# Side-chain replacements in a minibinder against primosomal replication protein N

The binder covered a surface of primosomal replication protein N, from Pseudomonadota, formed mainly by two neighboring features. One was a pair of strands joined by a short proline-alanine turn, and the other was a loop rich in arginine and lysine.

Target sequence: MGQNQLLLSGQLVELEPRRLTPAGVPVVAGILRHESRQLESGLDRDVLCEVPVVAVGDMAKMLEIVKPGTKIVVNGFVAARNKRSRTLVLHIQTLSILEGNENGFQTETS

Starting sequence of the 76-residue minibinder: MREYTLYDGATATEVGEDDEYYYLEARSADDPDNPETIRRVKFKKIDGRSPSDGWYYTADAEPDENGFYEPYPDED

The predicted pose of the binder on its target:
Amino acid sequence: MGQNQLLLSGQLVELEPRRLTPAGVPVVAGILRHESRQLESGLDRDVLCEVPVVAVGDMAKMLEIVKPGTKIVVNGFVAARNKRSRTLVLHIQTLSILEGNENGFQTETS
Amino acid sequence: MREYTLYDGATATEVGEDDEYYYLEARSADDPDNPETIRRVKFKKIDGRSPSDGWYYTADAEPDENGFYEPYPDED
Repeated sequence: MGQNQLLLSGQLVELEPRRLTPAGVPVVAGILRHESRQLESGLDRDVLCEVPVVAVGDMAKMLEIVKPGTKIVVNGFVAARNKRSRTLVLHIQTLSILEGNENGFQTETS
Repeated sequence: MREYTLYDGATATEVGEDDEYYYLEARSADDPDNPETIRRVKFKKIDGRSPSDGWYYTADAEPDENGFYEPYPDED
């Protein structure tokens, strides 16, 4: 078994409408906007990127109700968008809402 | 009969084929023993793609006159 796990935090800035797999399983895709400051070779650098994410089944149902702009932490695995693509998509296995110390941010309590 | 493992891990059985499509019956993971949950799907034949690749359809899609949904391949 190969290892393939990615932990990433960011703002859920886009959600696409729900789609279905051929078997009728819900699929929800979106964009996670990540910002951080990272130490690389002794130097701090800013990291800003938008990462395509996807959730399938019960996770899709959870992702689709997350309010756009919400900060979340996801864990999952990366896979190519298709067999011919070098574009990666993060397949969400777990999702947590970040309740923050930032003004104006909050998650719905229900 | 030919069986496929679909991209989401579900199984499907090939029930037909013509020069444009593969025709499959995919079983719902929620209720696999219920024949009313079987989804009939047709996959357009595209070089380098198979029913095991990523295929999707919109939640409001309608099946064709023979009851087959037509998923589209995921795009770059």

Each design carried one replacement in the template, meaning the best design up to that point, and was compared with it. All structures and outcomes were computed, and none was confirmed by experiment.

## The target's turn and the strand leading into it

The first design, P71G, replaced a binder loop proline that rested against target P22. The prediction was that P71G probably left the binder holding the target far less tightly. No reliable bound arrangement emerged, so new contacts could not be assigned. Glycine may have both removed a nonpolar contact and loosened the loop.

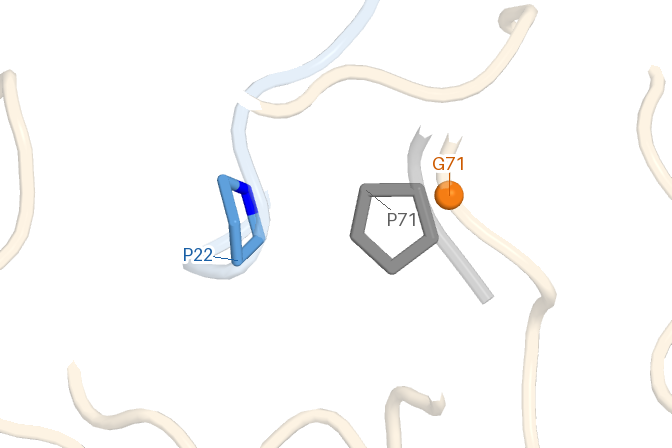
P71G beside target P22, with the old side chain in gray, the new one in orange and the target in blue. The close-ups each come from a single predicted structure, whose polar contacts are dashed; the text goes by what most predictions agree on, which may be fewer bonds.

T58P altered a residue in the binder's fifth strand that only grazed target L20. The replacement made predicted binding much stronger, and this design became the template. P58 itself merely brushed target R18 and R19, but binder A59 gained packing and a backbone-to-backbone hydrogen bond with R18, and binder Y56 now lay against L20. Proline restricts backbone rotation, and it may have held its neighbors in a shape suited to pairing with the target.

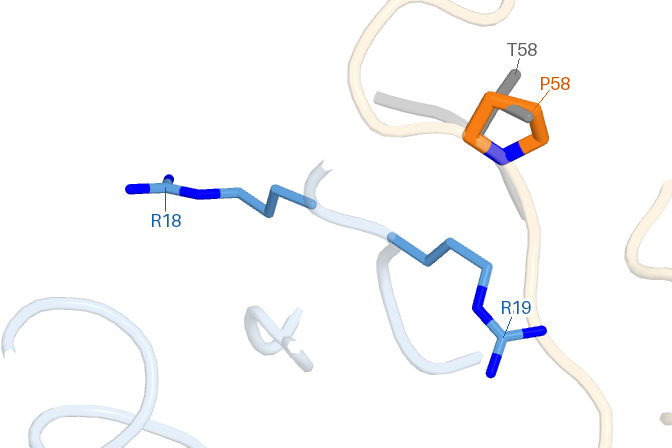
T58P with target R18 and R19.

Y57N replaced the adjacent tyrosine, which lay across target L20, T21 and P22, shared a backbone hydrogen bond with L20, and bonded through its side chain to the backbone of P22. Y57N seemed to diminish predicted affinity greatly, and the binder could not be placed on the target with any certainty. Asparagine can form hydrogen bonds, but it was probably too short and polar to cover the same surface.

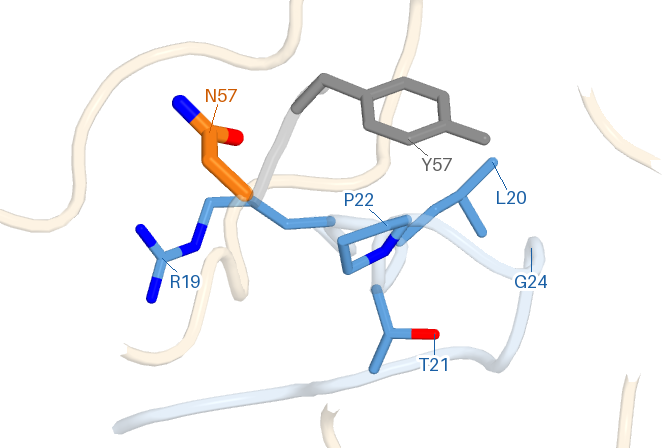
Y57N laid onto the earlier design's pose, with target R19, L20, T21, P22 and G24.

Y57W put a larger aromatic group in place of the same tyrosine, against target L20, T21 and P22. In this binder, Y57W sharply reduced computed binding, again with no dependable pose. Aromatic character alone appeared insufficient: tryptophan may have been too bulky for the site, and it lacked the tyrosine hydroxyl.

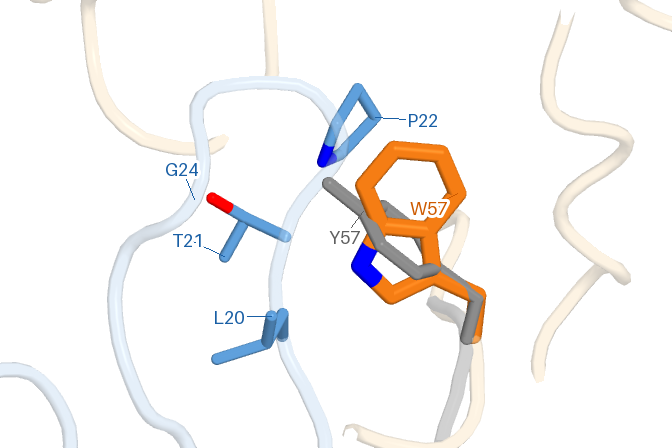
Y57W with target L20, T21, P22 and G24.

## The binder's third strand and the loops facing the basic patch

L24F changed a leucine in the binder's third strand that had no consistent contact with the target. When L24F was modeled, the stability of the complex was essentially unaffected, and the template was kept. F24 also made no lasting contact, although binder S52 picked up a hydrogen bond to target K83. The position probably tolerated either hydrophobic residue because it lay outside the interface.

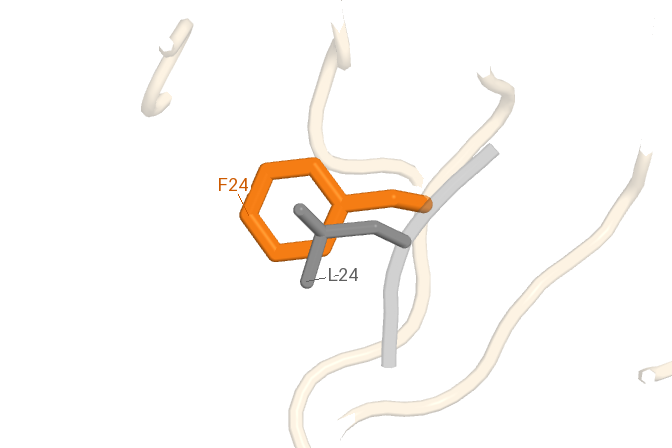
L24F, with no target residue near enough to be drawn.

G48E added an acidic side chain to a binder loop residue whose backbone formed a hydrogen bond with target R84. According to the prediction, G48E probably left the binder attached about as tightly, and it was not carried forward. E48 kept the backbone bond and leaned on R84 but formed no salt bridge, which may explain why the opposite charge brought no clear benefit.

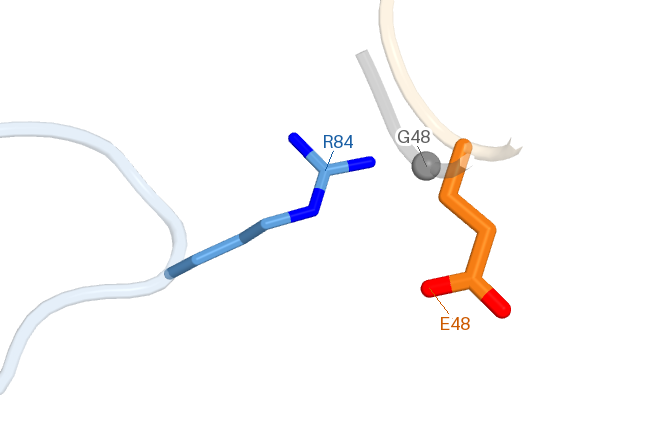
G48E with target R84.

D74F replaced an aspartate near the binder's C-terminus that formed a salt bridge with target R19 and lay against target R81. D74F made predicted binding weaker. The phenylalanine gave up both interactions and rested on target N82, while binder Y56 lost its contact with target L20 and binder P71 its contact with target P22. A bulky nonpolar ring apparently suited this charged region poorly and may have disturbed packing farther away.

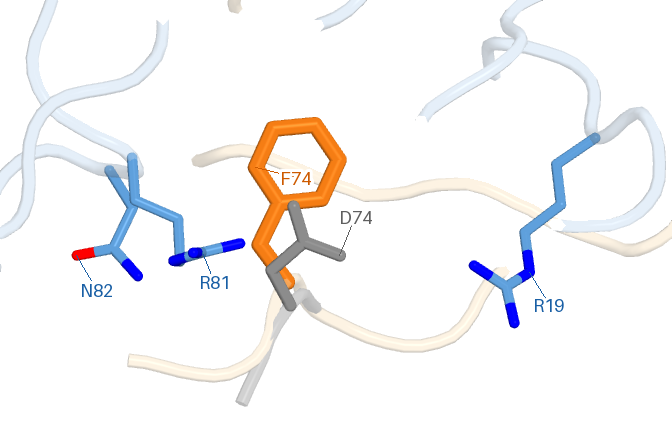
D74F with target R19, R81 and N82.

S52D changed a binder loop serine that made only glancing contact with target K83. The replacement seemed to enhance computed affinity, and it joined T58P in the template. D52 formed a salt bridge with K83. Binder R49 and D53 also settled against target N82, and D53 gained a hydrogen bond to the K83 backbone. A well-placed charge pair probably drew the two loops into closer register.

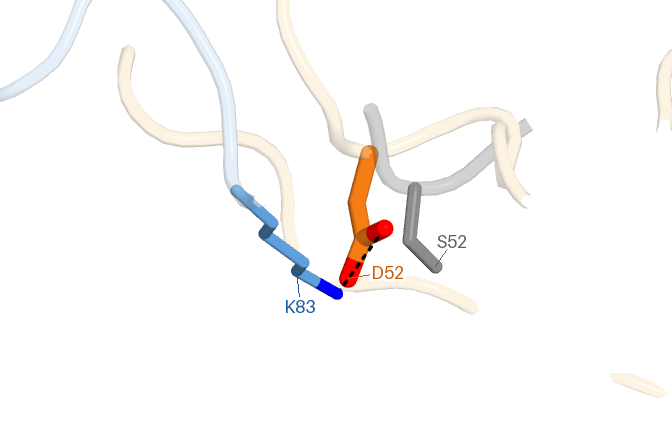
S52D with target K83.

## The binder's fifth strand and its surroundings

P58K exchanged the introduced proline, which lightly touched target R18, R19 and L20, for lysine. In this binder, P58K reduced predicted binding. K58 only skimmed L20, and binder A59 lost its packing on that residue, although binder Y72 gained a hydrogen bond to R19. Since threonine and lysine both fared worse than proline, backbone restraint was the likely advantage. A positive charge near two target arginines may have added to the cost.

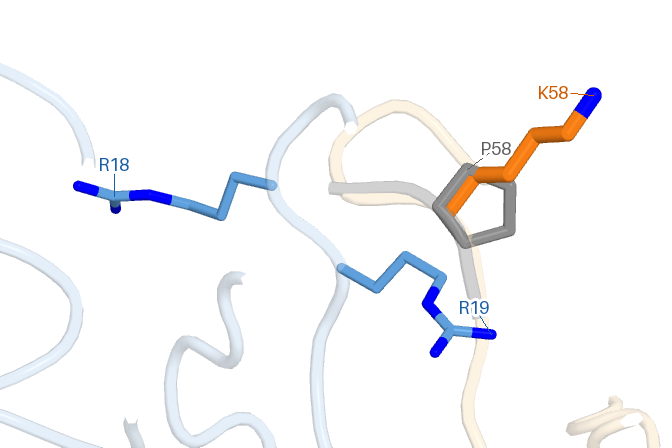
P58K with target R18 and R19.

Y57Q substituted a flexible amide for the tyrosine that covered target L20, T21 and P22. When Y57Q was modeled, the complex was strongly destabilized. Q57 retained its packing and backbone pairing with L20 and formed hydrogen bonds to the backbone of T21 and P22, but no longer packed against those two residues. Binder Y56 lost contact with L20 and T21, and binder A59 lost its backbone bond to target R18. New contacts from binder Y7 to target T21 and binder Y72 to target R19 did not compensate. Hydrogen bonding without the ring was apparently too little to keep this strand seated.

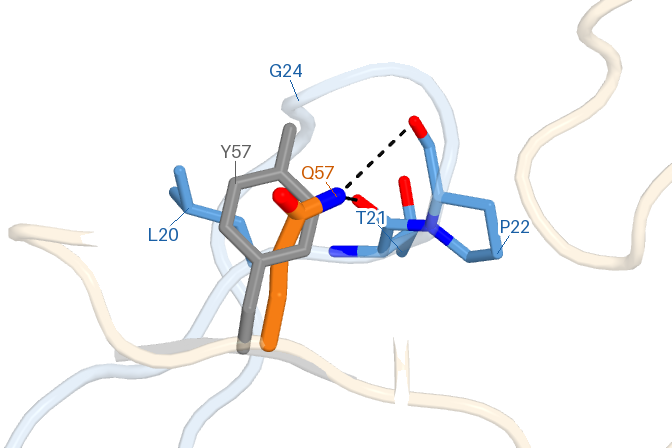
Y57Q with target L20, T21, P22 and G24.

A10V enlarged an alanine in the binder's second strand that scarcely reached target A23. As modeled, A10V probably left the binder holding the target less tightly. V10 did pack against A23, and binder Y57 gained a hydrogen bond to the backbone of target T21, but binder R49 lost contact with target N82. These changes did not clearly explain the result, though the branched side chain may have nudged the binder out of position.

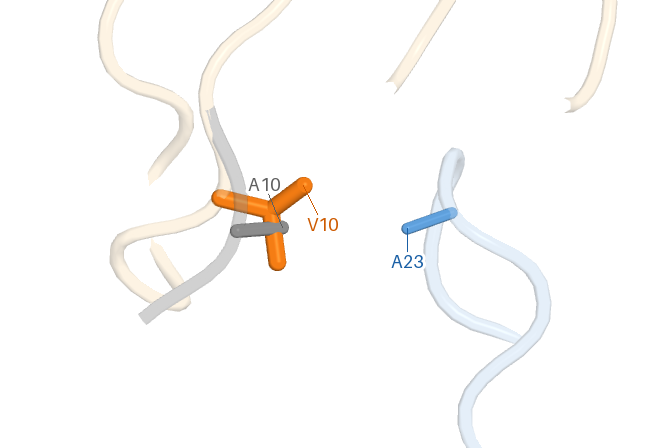
A10V with target A23.

D53E lengthened a binder loop aspartate that lay against target N82 and K83 and formed a hydrogen bond to the K83 backbone. D53E made computed binding weaker. E53 still touched K83 and gained a salt bridge with target R84, and binder Y57 again bonded to the backbone of target T21. However, the bond to the K83 backbone disappeared, and neither E53 nor binder R49 packed against N82. With the charge unchanged, the close fit of the shorter side chain seemed to matter more than an added ion pair.

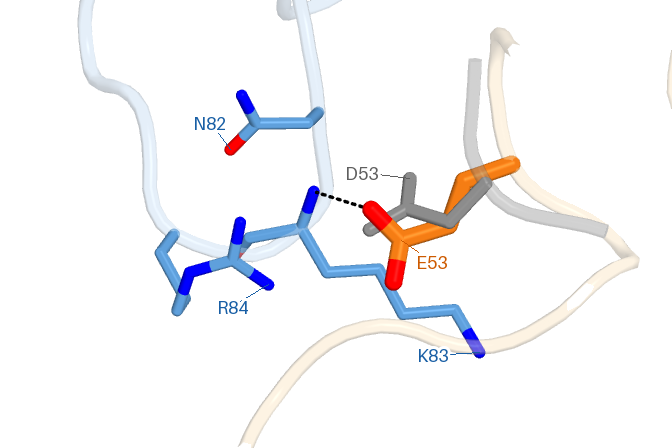
D53E with target N82, K83 and R84.

Y57F removed only the hydroxyl from the tyrosine that spanned target L20, T21 and P22 and bonded to the P22 backbone. Y57F seemed to diminish predicted affinity severely. F57 preserved the ring contacts and the backbone pairing with L20, but the hydrogen bond to P22 was gone, and binder R39 lost contact with target A23. Together with the glutamine result, this suggested that the site needed both the ring and its hydroxyl.

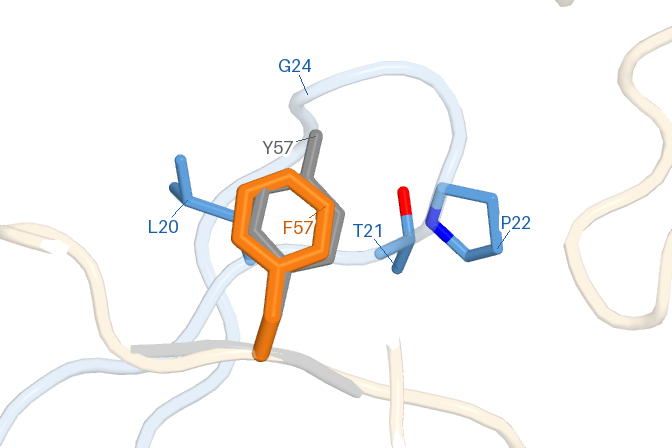
Y57F with target L20, T21, P22 and G24.

## Around target P22 and the binder's tail

A12L placed a larger hydrophobic residue at a position in the binder's second strand that had no persistent target contact. In this binder, A12L boosted predicted binding, and it was added to the template. L12 just reached target P22, with no other change in contacts. The leucine may have extended the nonpolar surface around the turn or firmed up the binder's own sheet, but so slight a contact did not establish the cause.

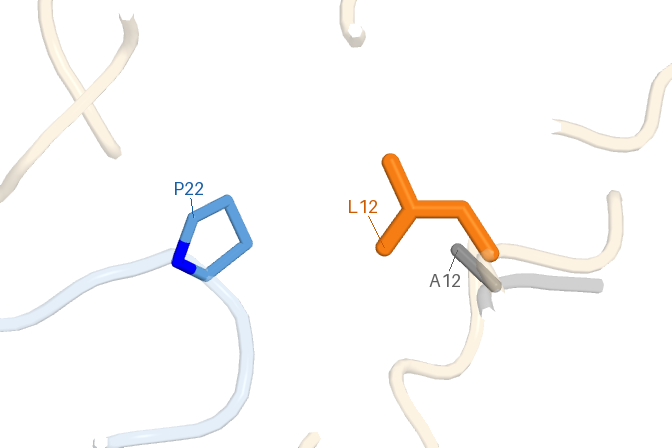
A12L with target P22.

Y57F was then made in the template containing L12, where the tyrosine still covered target L20, T21 and P22 and bonded to the P22 backbone. When Y57F was modeled here, the complex was destabilized, though by a smaller margin than before. Phenylalanine again kept the packing and backbone pairing while losing the bond to P22. No other contacts were lost this time, which strengthened the inference that the hydroxyl itself contributed.

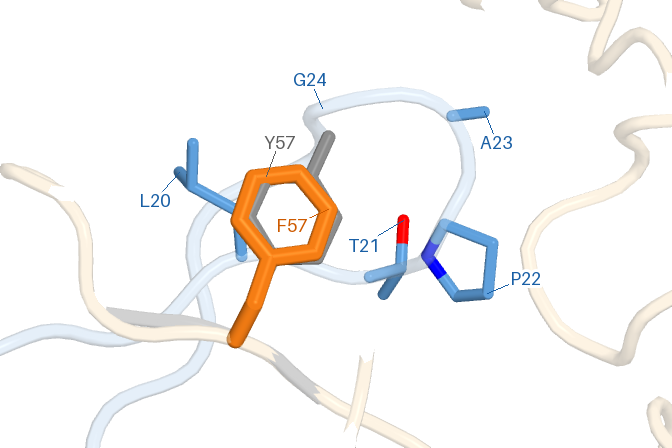
Y57F in the template containing L12, with target L20, T21, P22, A23 and G24.

D74N neutralized the tail aspartate, which formed a salt bridge with target R19, rested on target R81 and made a hydrogen bond through its backbone to target N82. In the prediction, D74N probably left the binder bound about as tightly, so the template was unchanged. N74 lost the salt bridge but kept the other contacts and added a hydrogen bond to the R81 backbone. Set beside D74F, this suggested that a small polar side chain mattered more here than the charge.

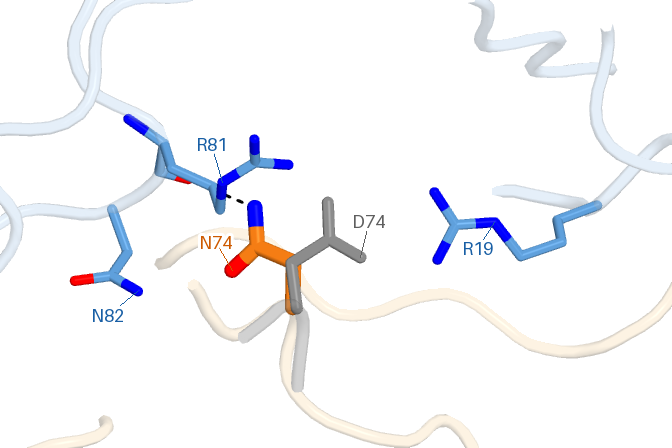
D74N with target R19, R81 and N82.

## The complete interface

The best design was T58P+S52D+A12L. It was predicted to bind far better than the starting design, and its interface was modeled with confidence.

Final sequence: MREYTLYDGATLTEVGEDDEYYYLEARSADDPDNPETIRRVKFKKIDGRSPDDGWYYPADAEPDENGFYEPYPDED

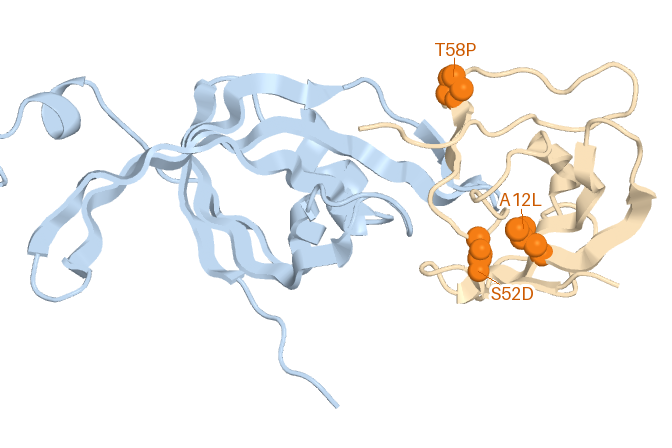
The whole final complex, with the target in pale blue, the binder in pale orange and the side chains that differ from the start as orange spheres.

The predictions favored a binder that paired its backbone with target R18 and L20, through A59 and Y57, and surrounded target P22 with nonpolar side chains, here L6, A26, V41 and F43. Binder Y56 added packing on target R19, L20, T21 and V27. Binder position 57 called for tyrosine, apparently for both its ring and its hydroxyl. Proline was preferred at binder positions 58 and 71, probably for rigidity, and leucine was preferred over alanine at 12.

Against the target's basic loop, the predictions favored short polar side chains on the binder: aspartate at 52 to pair with target K83, aspartate at 53 to reach the K83 backbone, and either aspartate or asparagine at 74. They argued against asparagine, glutamine, phenylalanine or tryptophan at 57, glycine at 71, lysine at 58, and the larger residues tried at 10, 53 and 74, even where these made a new contact.